Mutating a minibinder against a Trichosporon asahii cyclic nucleotide-binding protein

The target was the cyclic nucleotide-binding protein of Trichosporon asahii var. asahii, possibly a single domain of it: MATLSMNTNSVFHVPPPTSSALLNNEPALQVNDQDLTIMTVKGQYYWHVHASSDEMFYVMDGDLTLQMRPVRQEGEPERAEDDADRTIQLTKGDIFVVPKNTEHRSGSKEGAQVMFLLRQGSLDFMSDDKVEEGGKITGHGE

The starting design was a 63-residue minibinder: MTDEEAVAELDKLFEKYLAVKNAGDVKAVIDTREEVLQLVAKFEKSKLFRKRFREIFHDLGFP

This is the structural model for those sequences.
Amino acid sequence: MATLSMNTNSVFHVPPPTSSALLNNEPALQVNDQDLTIMTVKGQYYWHVHASSDEMFYVMDGDLTLQMRPVRQEGEPERAEDDADRTIQLTKGDIFVVPKNTEHRSGSKEGAQVMFLLRQGSLDFMSDDKVEEGGKITGHGE
Amino acid sequence: MTDEEAVAELDKLFEKYLAVKNAGDVKAVIDTREEVLQLVAKFEKSKLFRKRFREIFHDLGFP
Repeated sequence: MATLSMNTNSVFHVPPPTSSALLNNEPALQVNDQDLTIMTVKGQYYWHVHASSDEMFYVMDGDLTLQMRPVRQEGEPERAEDDADRTIQLTKGDIFVVPKNTEHRSGSKEGAQVMFLLRQGSLDFMSDDKVEEGGKITGHGE
Repeated sequence: MTDEEAVAELDKLFEKYLAVKNAGDVKAVIDTREEVLQLVAKFEKSKLFRKRFREIFHDLGFP
């Protein structure tokens, strides 16, 4: 089953970062089994994890704060919302790859234009969504 | 706001998102997604809200 990509063999133009036009999640470009997505990140994203895919962040414009922590293991105490192992600042021209199965979140108060590469269908869970048989903890309201 | 009310608000924002996206209003798309994120921050511990959000988050343009 082959999907014809409309982006193959064609120039795709990304608007200049200084333009009043803001690029937002379109068009998605399929490269092999991965989606290349360009969007403006504005606000504070939630903690989430991609169990089966690395995720590339390429900051094309603006400033992005990226935070990472290990997936919570059985028996570990609940963590505060802002508890992160690493906090890094990415600016125009920076590339960072979040390894698979690493809980992360990103944010930008003024907006950042970011290119992502991520395997299709790989966003698995929000933080603490994992209720596995065998006792992983998922709730914060209790 | 109850969890059920938060899900209803999420669905309202989803309809707004689709409308502004179909209108080609890129700024409104970004602003609406930010409104969704603010709601997520308030209800991220709610199992009911998280279930609904997961059903639609790709359609809201989250990667």

Nothing was tested at the bench, so all structures and effects on binding are a model's predictions.

The first mutant changed R to Q at position 33 and L to F at position 37, and was predicted to be strongly deleterious against the starting design, the initial reference. In the binder's second helix, R33 had hydrogen-bonded to target N24 and lain against M39, while L37 touched target Y45 and Y46. Shorter reach or extra bulk may have spoiled this fit, as no reliable pose emerged.

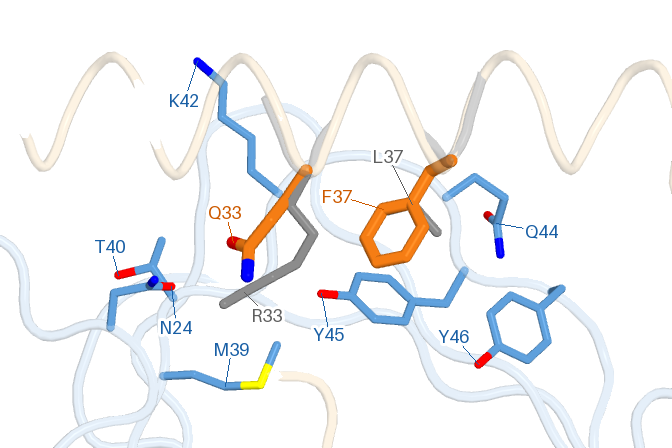
R33Q and L37F overlaid on the reference pose near target N24, M39, Y45 and Y46, with old side chains gray, new ones orange and target residues blue. Each close-up shows one of several predicted models, with close polar atoms joined by dashes; only those that persist from model to model count as bonds in the text.

Changing L to I at position 37 and R to M at position 50 was predicted to weaken binding greatly, leaving the pose uncertain. From the third helix, R50 had contacted target M126, hydrogen-bonded to the S127 backbone and formed a salt bridge with D129. Methionine can supply the packing but neither polar interaction, though isoleucine's branching may also have mattered.

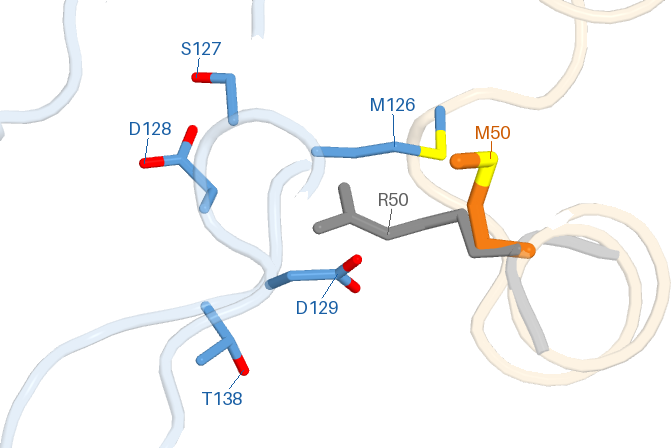
R50M overlaid on the reference pose beside target M126, S127 and D129.

R to E at position 50, with F to L at position 53, was also predicted to be highly deleterious. Binder F53 had rested on target Y46 and M126. The mutant could not be placed reliably, perhaps because leucine covers less surface, or because glutamate would repel target D129.

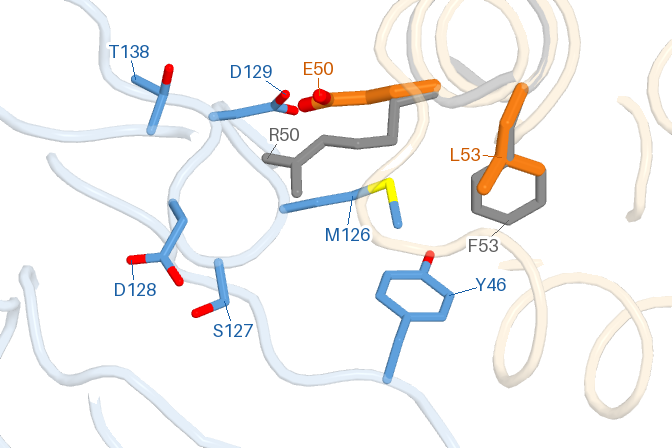
R50E and F53L overlaid on the reference pose near target Y46, M126 and D129.

For L to S at position 37 and P to Y at position 63, the prediction was much weaker binding. The binder's terminal P63 had touched target M39, and small, polar serine is a poor substitute for leucine against the target's tyrosines. With no dependable pose, the effect of Y63 itself remained unknown.

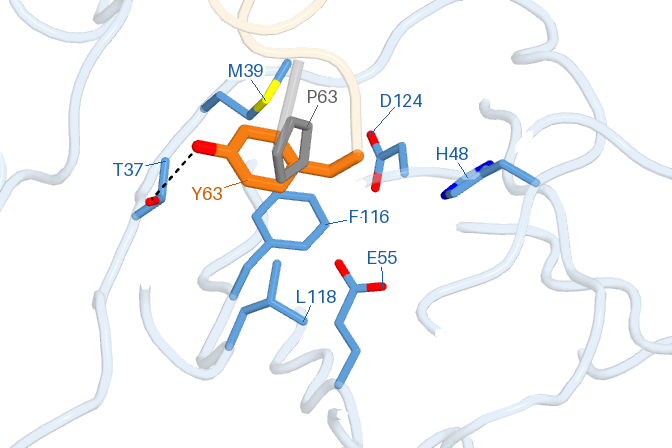
P63Y near target T37, M39 and F116.

The next mutant, F to W at position 53 and F to Y at position 62, was predicted to be severely deleterious. Binder F62, in the tail, had packed against target Y45. Both residues stayed aromatic, yet no trustworthy pose was found, suggesting that at least one site dislikes added bulk or polarity.

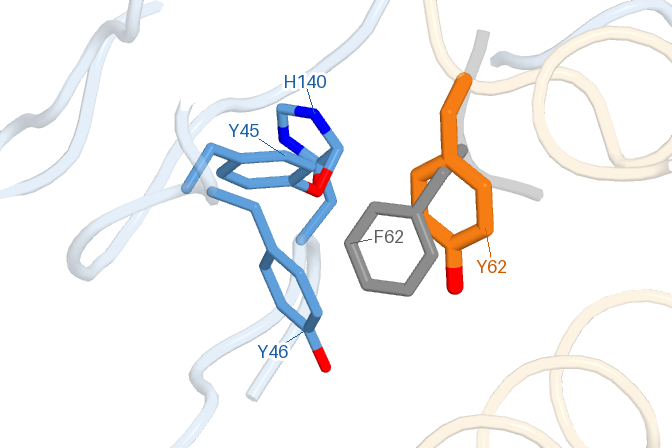
F62Y beside target Y45 and Y46.

E to R at position 34 and E to G at position 44 were together predicted to weaken binding sharply, and the binder's placement became doubtful. Its E34 had lain against target K42 and G43, where arginine would bring positive charge near the lysine. Glycine would relieve a like-charge pairing with target E81, but might also loosen the binder's loop.

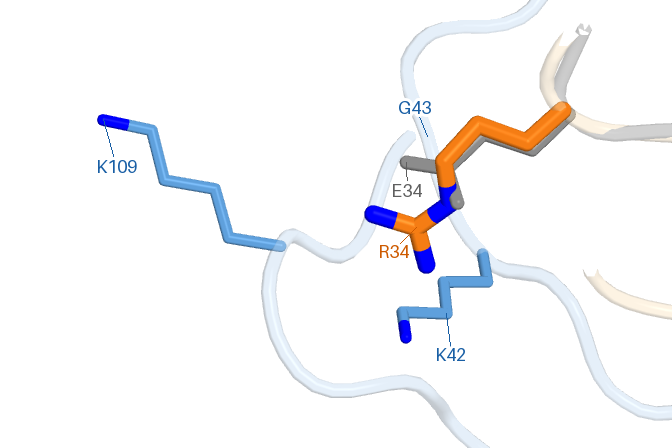
E34R overlaid on the reference pose beside target K42 and G43.

Combining V to K at position 29, R to I at position 33 and K to Y at position 45 gave a large predicted loss of binding and no clear pose. Of these binder residues, only R33 had made steady contacts. Isoleucine cannot reproduce its hydrogen bond to target N24, although the other mutations could have contributed.

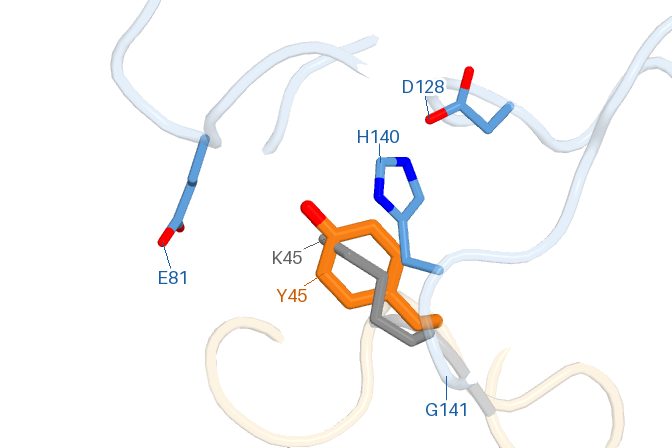
K45Y overlaid on the reference pose near target E81, D128 and H140.

K to R at position 21, paired with R to E at position 50, was predicted to be very deleterious. K21, in the binder's first helix, had formed a salt bridge with target E26, which arginine could in principle keep. The charge reversal beside target D129 was thus the likelier reason that no convincing pose appeared.

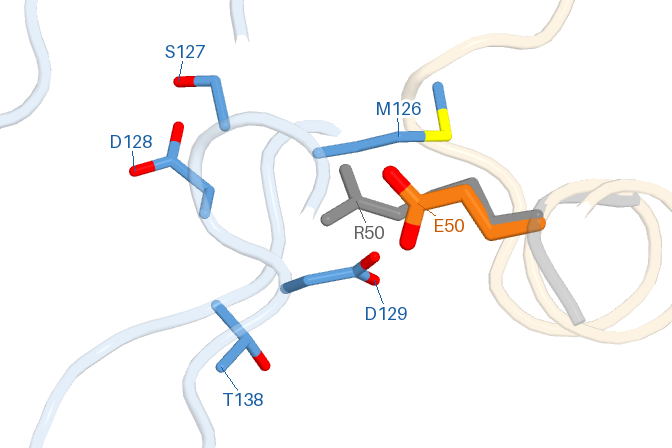
R50E overlaid on the reference pose near target S127, D128 and D129.

With R to Y at position 33 and F to I at position 53, predicted binding was far weaker and the pose unresolved. Tyrosine lacks the flexible, charged arm that had reached target N24, and isoleucine lacks the ring that had spanned target Y46 and M126. Either could have been responsible.

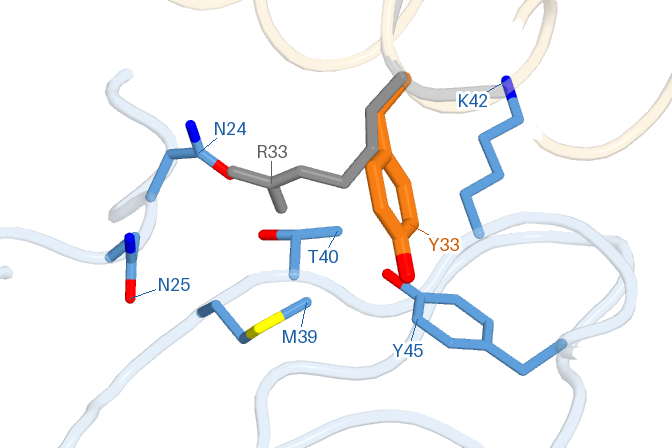
R33Y overlaid on the reference pose near target N24, M39 and Y45.

F to D at position 57 and H to K at position 58 were predicted to strengthen binding. At 57, in the third helix, old and new residues alike only grazed target Y46. Binder H58 had no steady partner, whereas K58 brushed target N25 and D124. Lysine may suit that acidic neighbor, but such faint contacts explained little. This mutant became the reference, and both mutations were carried forward.

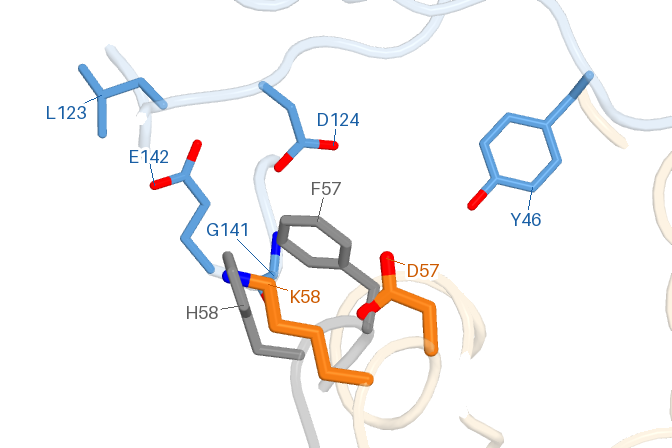
F57D and H58K near target Y46 and D124.

Y to L at position 17 and R to S at position 54 came out as strongly deleterious in the prediction. Binder Y17 had lightly touched target N24 and N25, while L17 made no lasting contact. R54 had formed salt bridges with target D124 and D129 and packed on M126, whereas serine scarcely reached D129. The pose shifted, and R50 lost its hydrogen bonds to the target backbone. New contacts with target N25 and F116 apparently did not compensate.

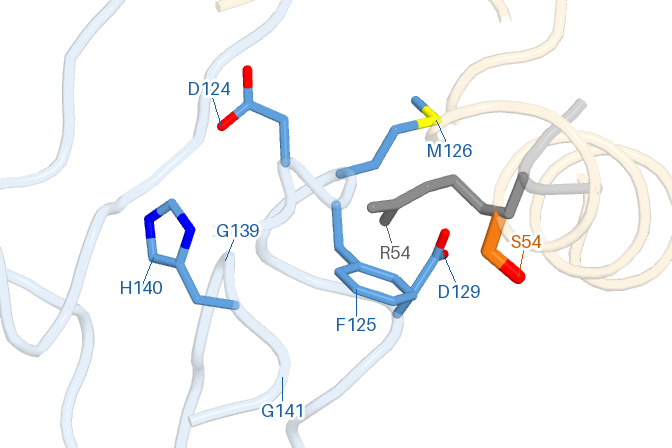
R54S near target D124, M126 and D129.

F to Y at position 14, K to E at position 42 and P to F at position 63 were predicted to be beneficial. Binder positions 14 and 42 had no steady contacts before or after. Proline had touched only target M39, but F63 spread across T37, M39 and F116 on the target's strands. A larger ring on this mostly nonpolar patch was a plausible cause, though it was not tested alone. This mutant became the reference, with all its mutations kept.

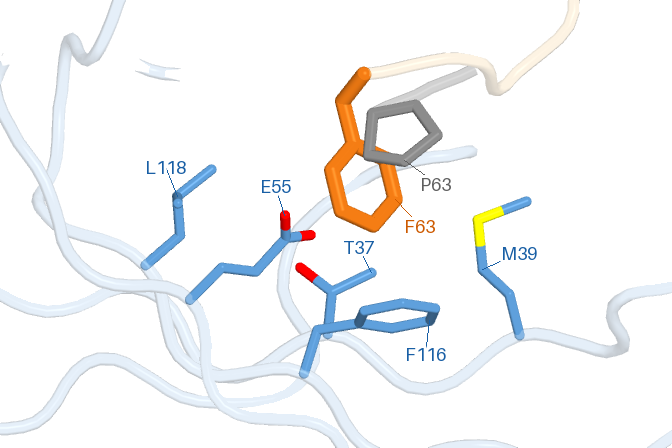
P63F beside target T37, M39 and F116.

A mutant with E to D at position 44, K to Q at position 45 and L to I at position 60 was predicted to bind far more weakly, without a reliable pose. Binder K45 had by now formed a salt bridge with target E78, which glutamine cannot make. Aspartate kept the negative charge that had sat near target E81, and L60 had only skimmed target N25. Losing the loop's positive charge may have been the problem.

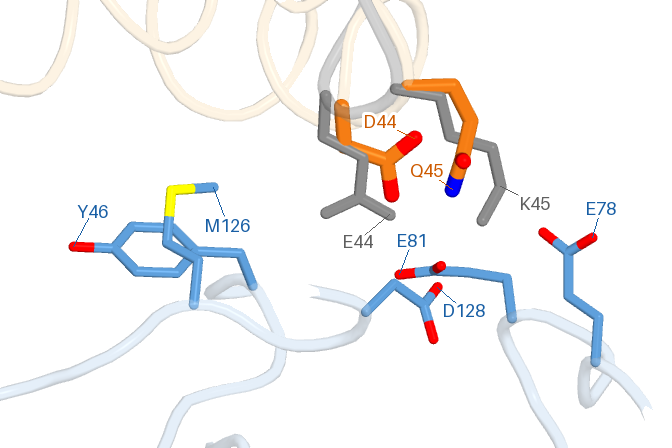
E44D and K45Q overlaid on the reference pose near target E78 and E81.

K to N at position 21 with R to L at position 50 was predicted to be heavily deleterious, again leaving the pose in doubt. In this reference, binder K21 leaned on target L23, which shorter asparagine might miss. Leucine, like methionine and glutamate before it, could not offer arginine's positive charge to target D129.

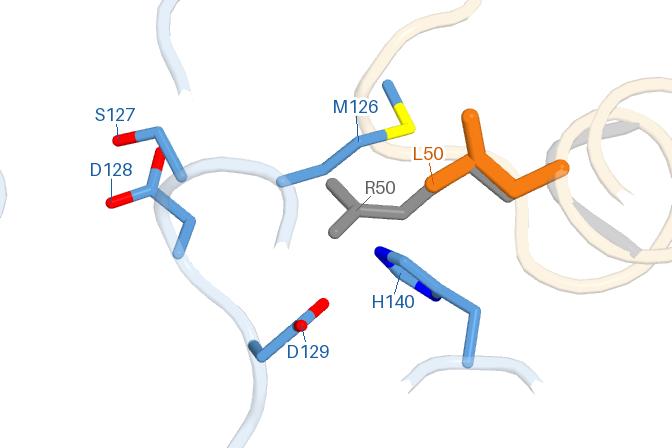
R50L overlaid on the reference pose beside target M126, S127 and D129.

Much weaker binding was predicted for R to Q at position 33, E to S at position 44 and R to K at position 54, and no firm pose emerged. Binder R33 had packed on target M39, and E44 had sat near E81. R54 had engaged target D124 through both backbone and side chain while lying against M126 and H140. Lysine keeps the charge but not the broad hydrogen-bonding group, which may have mattered.

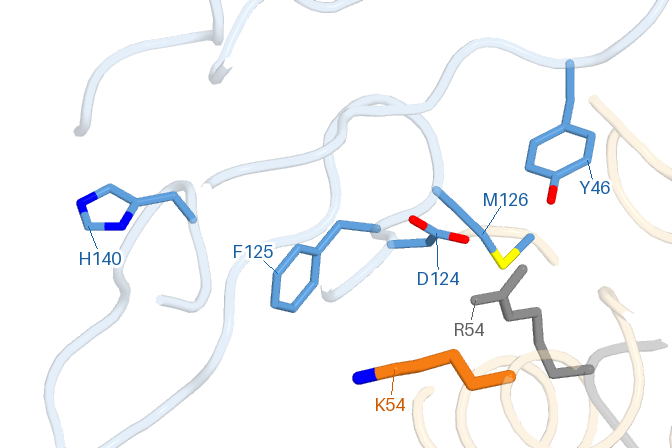
R54K near target D124, M126 and H140.

I to L at position 30, R to K at position 33 and K to R at position 45 were predicted to weaken binding greatly. Binder L30 kept target T40 but traded K42 for L23. K33 left target M39 and only grazed L23 and Y45, while R45 preserved the salt bridge to E78. Binder F63 found new partners, but R54 lost target D124 and M126. Even conservative mutations seemed able to disturb distant contacts.

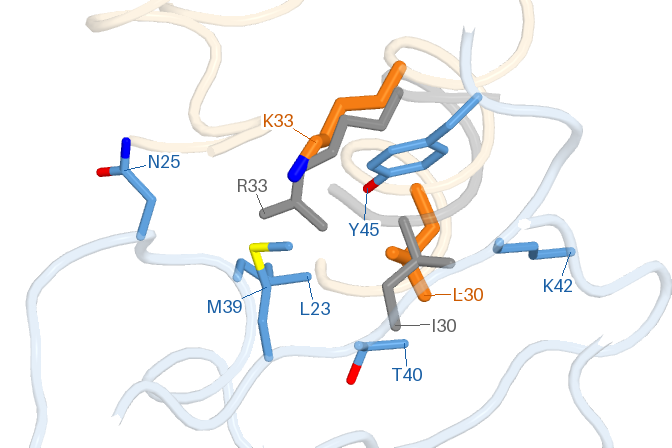
I30L and R33K near target L23, M39, T40 and K42.

F to L at position 53 and F to H at position 63 were predicted to be strongly deleterious. Binder L53 kept target Y46 but lost M126. H63 stayed on target F116 and gained hydrogen bonds to H48 and E55, but gave up T37 and M39. Elsewhere, R50 lost its bond to target S127 and R54 its salt bridge to D124. The added contacts, including one from binder D57 to target Y46, apparently did not offset these losses.

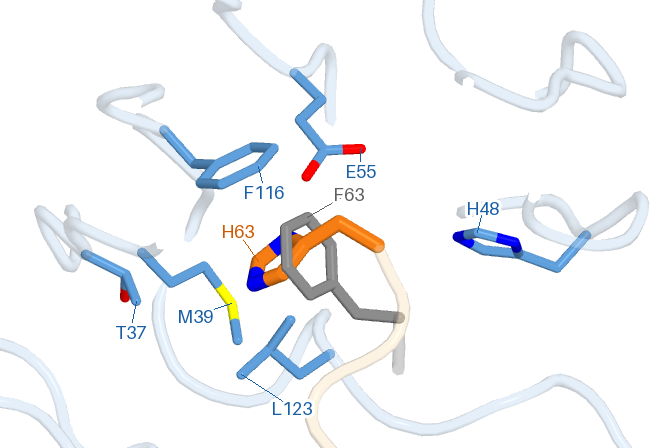
F63H near target M39, H48, E55 and F116, with the old binder overlaid on the new pose.

The best design overall carried F to Y at position 14, K to E at 42, F to D at 57, H to K at 58 and P to F at 63. It had a confidently modelled interface and was predicted to bind far better than the start: MTDEEAVAELDKLYEKYLAVKNAGDVKAVIDTREEVLQLVAEFEKSKLFRKRFREIDKDLGFF

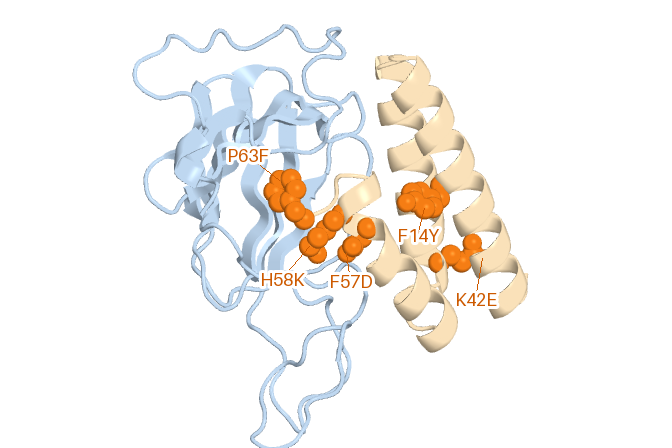
The final complex, with the target pale blue, the binder pale orange and side chains that differ from the start as orange spheres.

Because mutations always came in groups, the lessons for individual positions were inferences. The predictions favored a nonpolar center, with binder L37, V40, F53 and F62 around target Y45 and Y46, I30 against T40 and K42, and phenylalanine at 63 over T37, M39 and F116. Around it they favored complementary charges: binder R50, R54 and K58 at the target loop bearing D124 and D129, K45 facing E78, and D31 and E34 facing K42. They also favored keeping the long binder R33 against target M39. They disfavored removing or reversing those charges, exchanging arginine for lysine, reshaping the residues at 37 and 53, and trading nonpolar packing for hydrogen bonds at 63.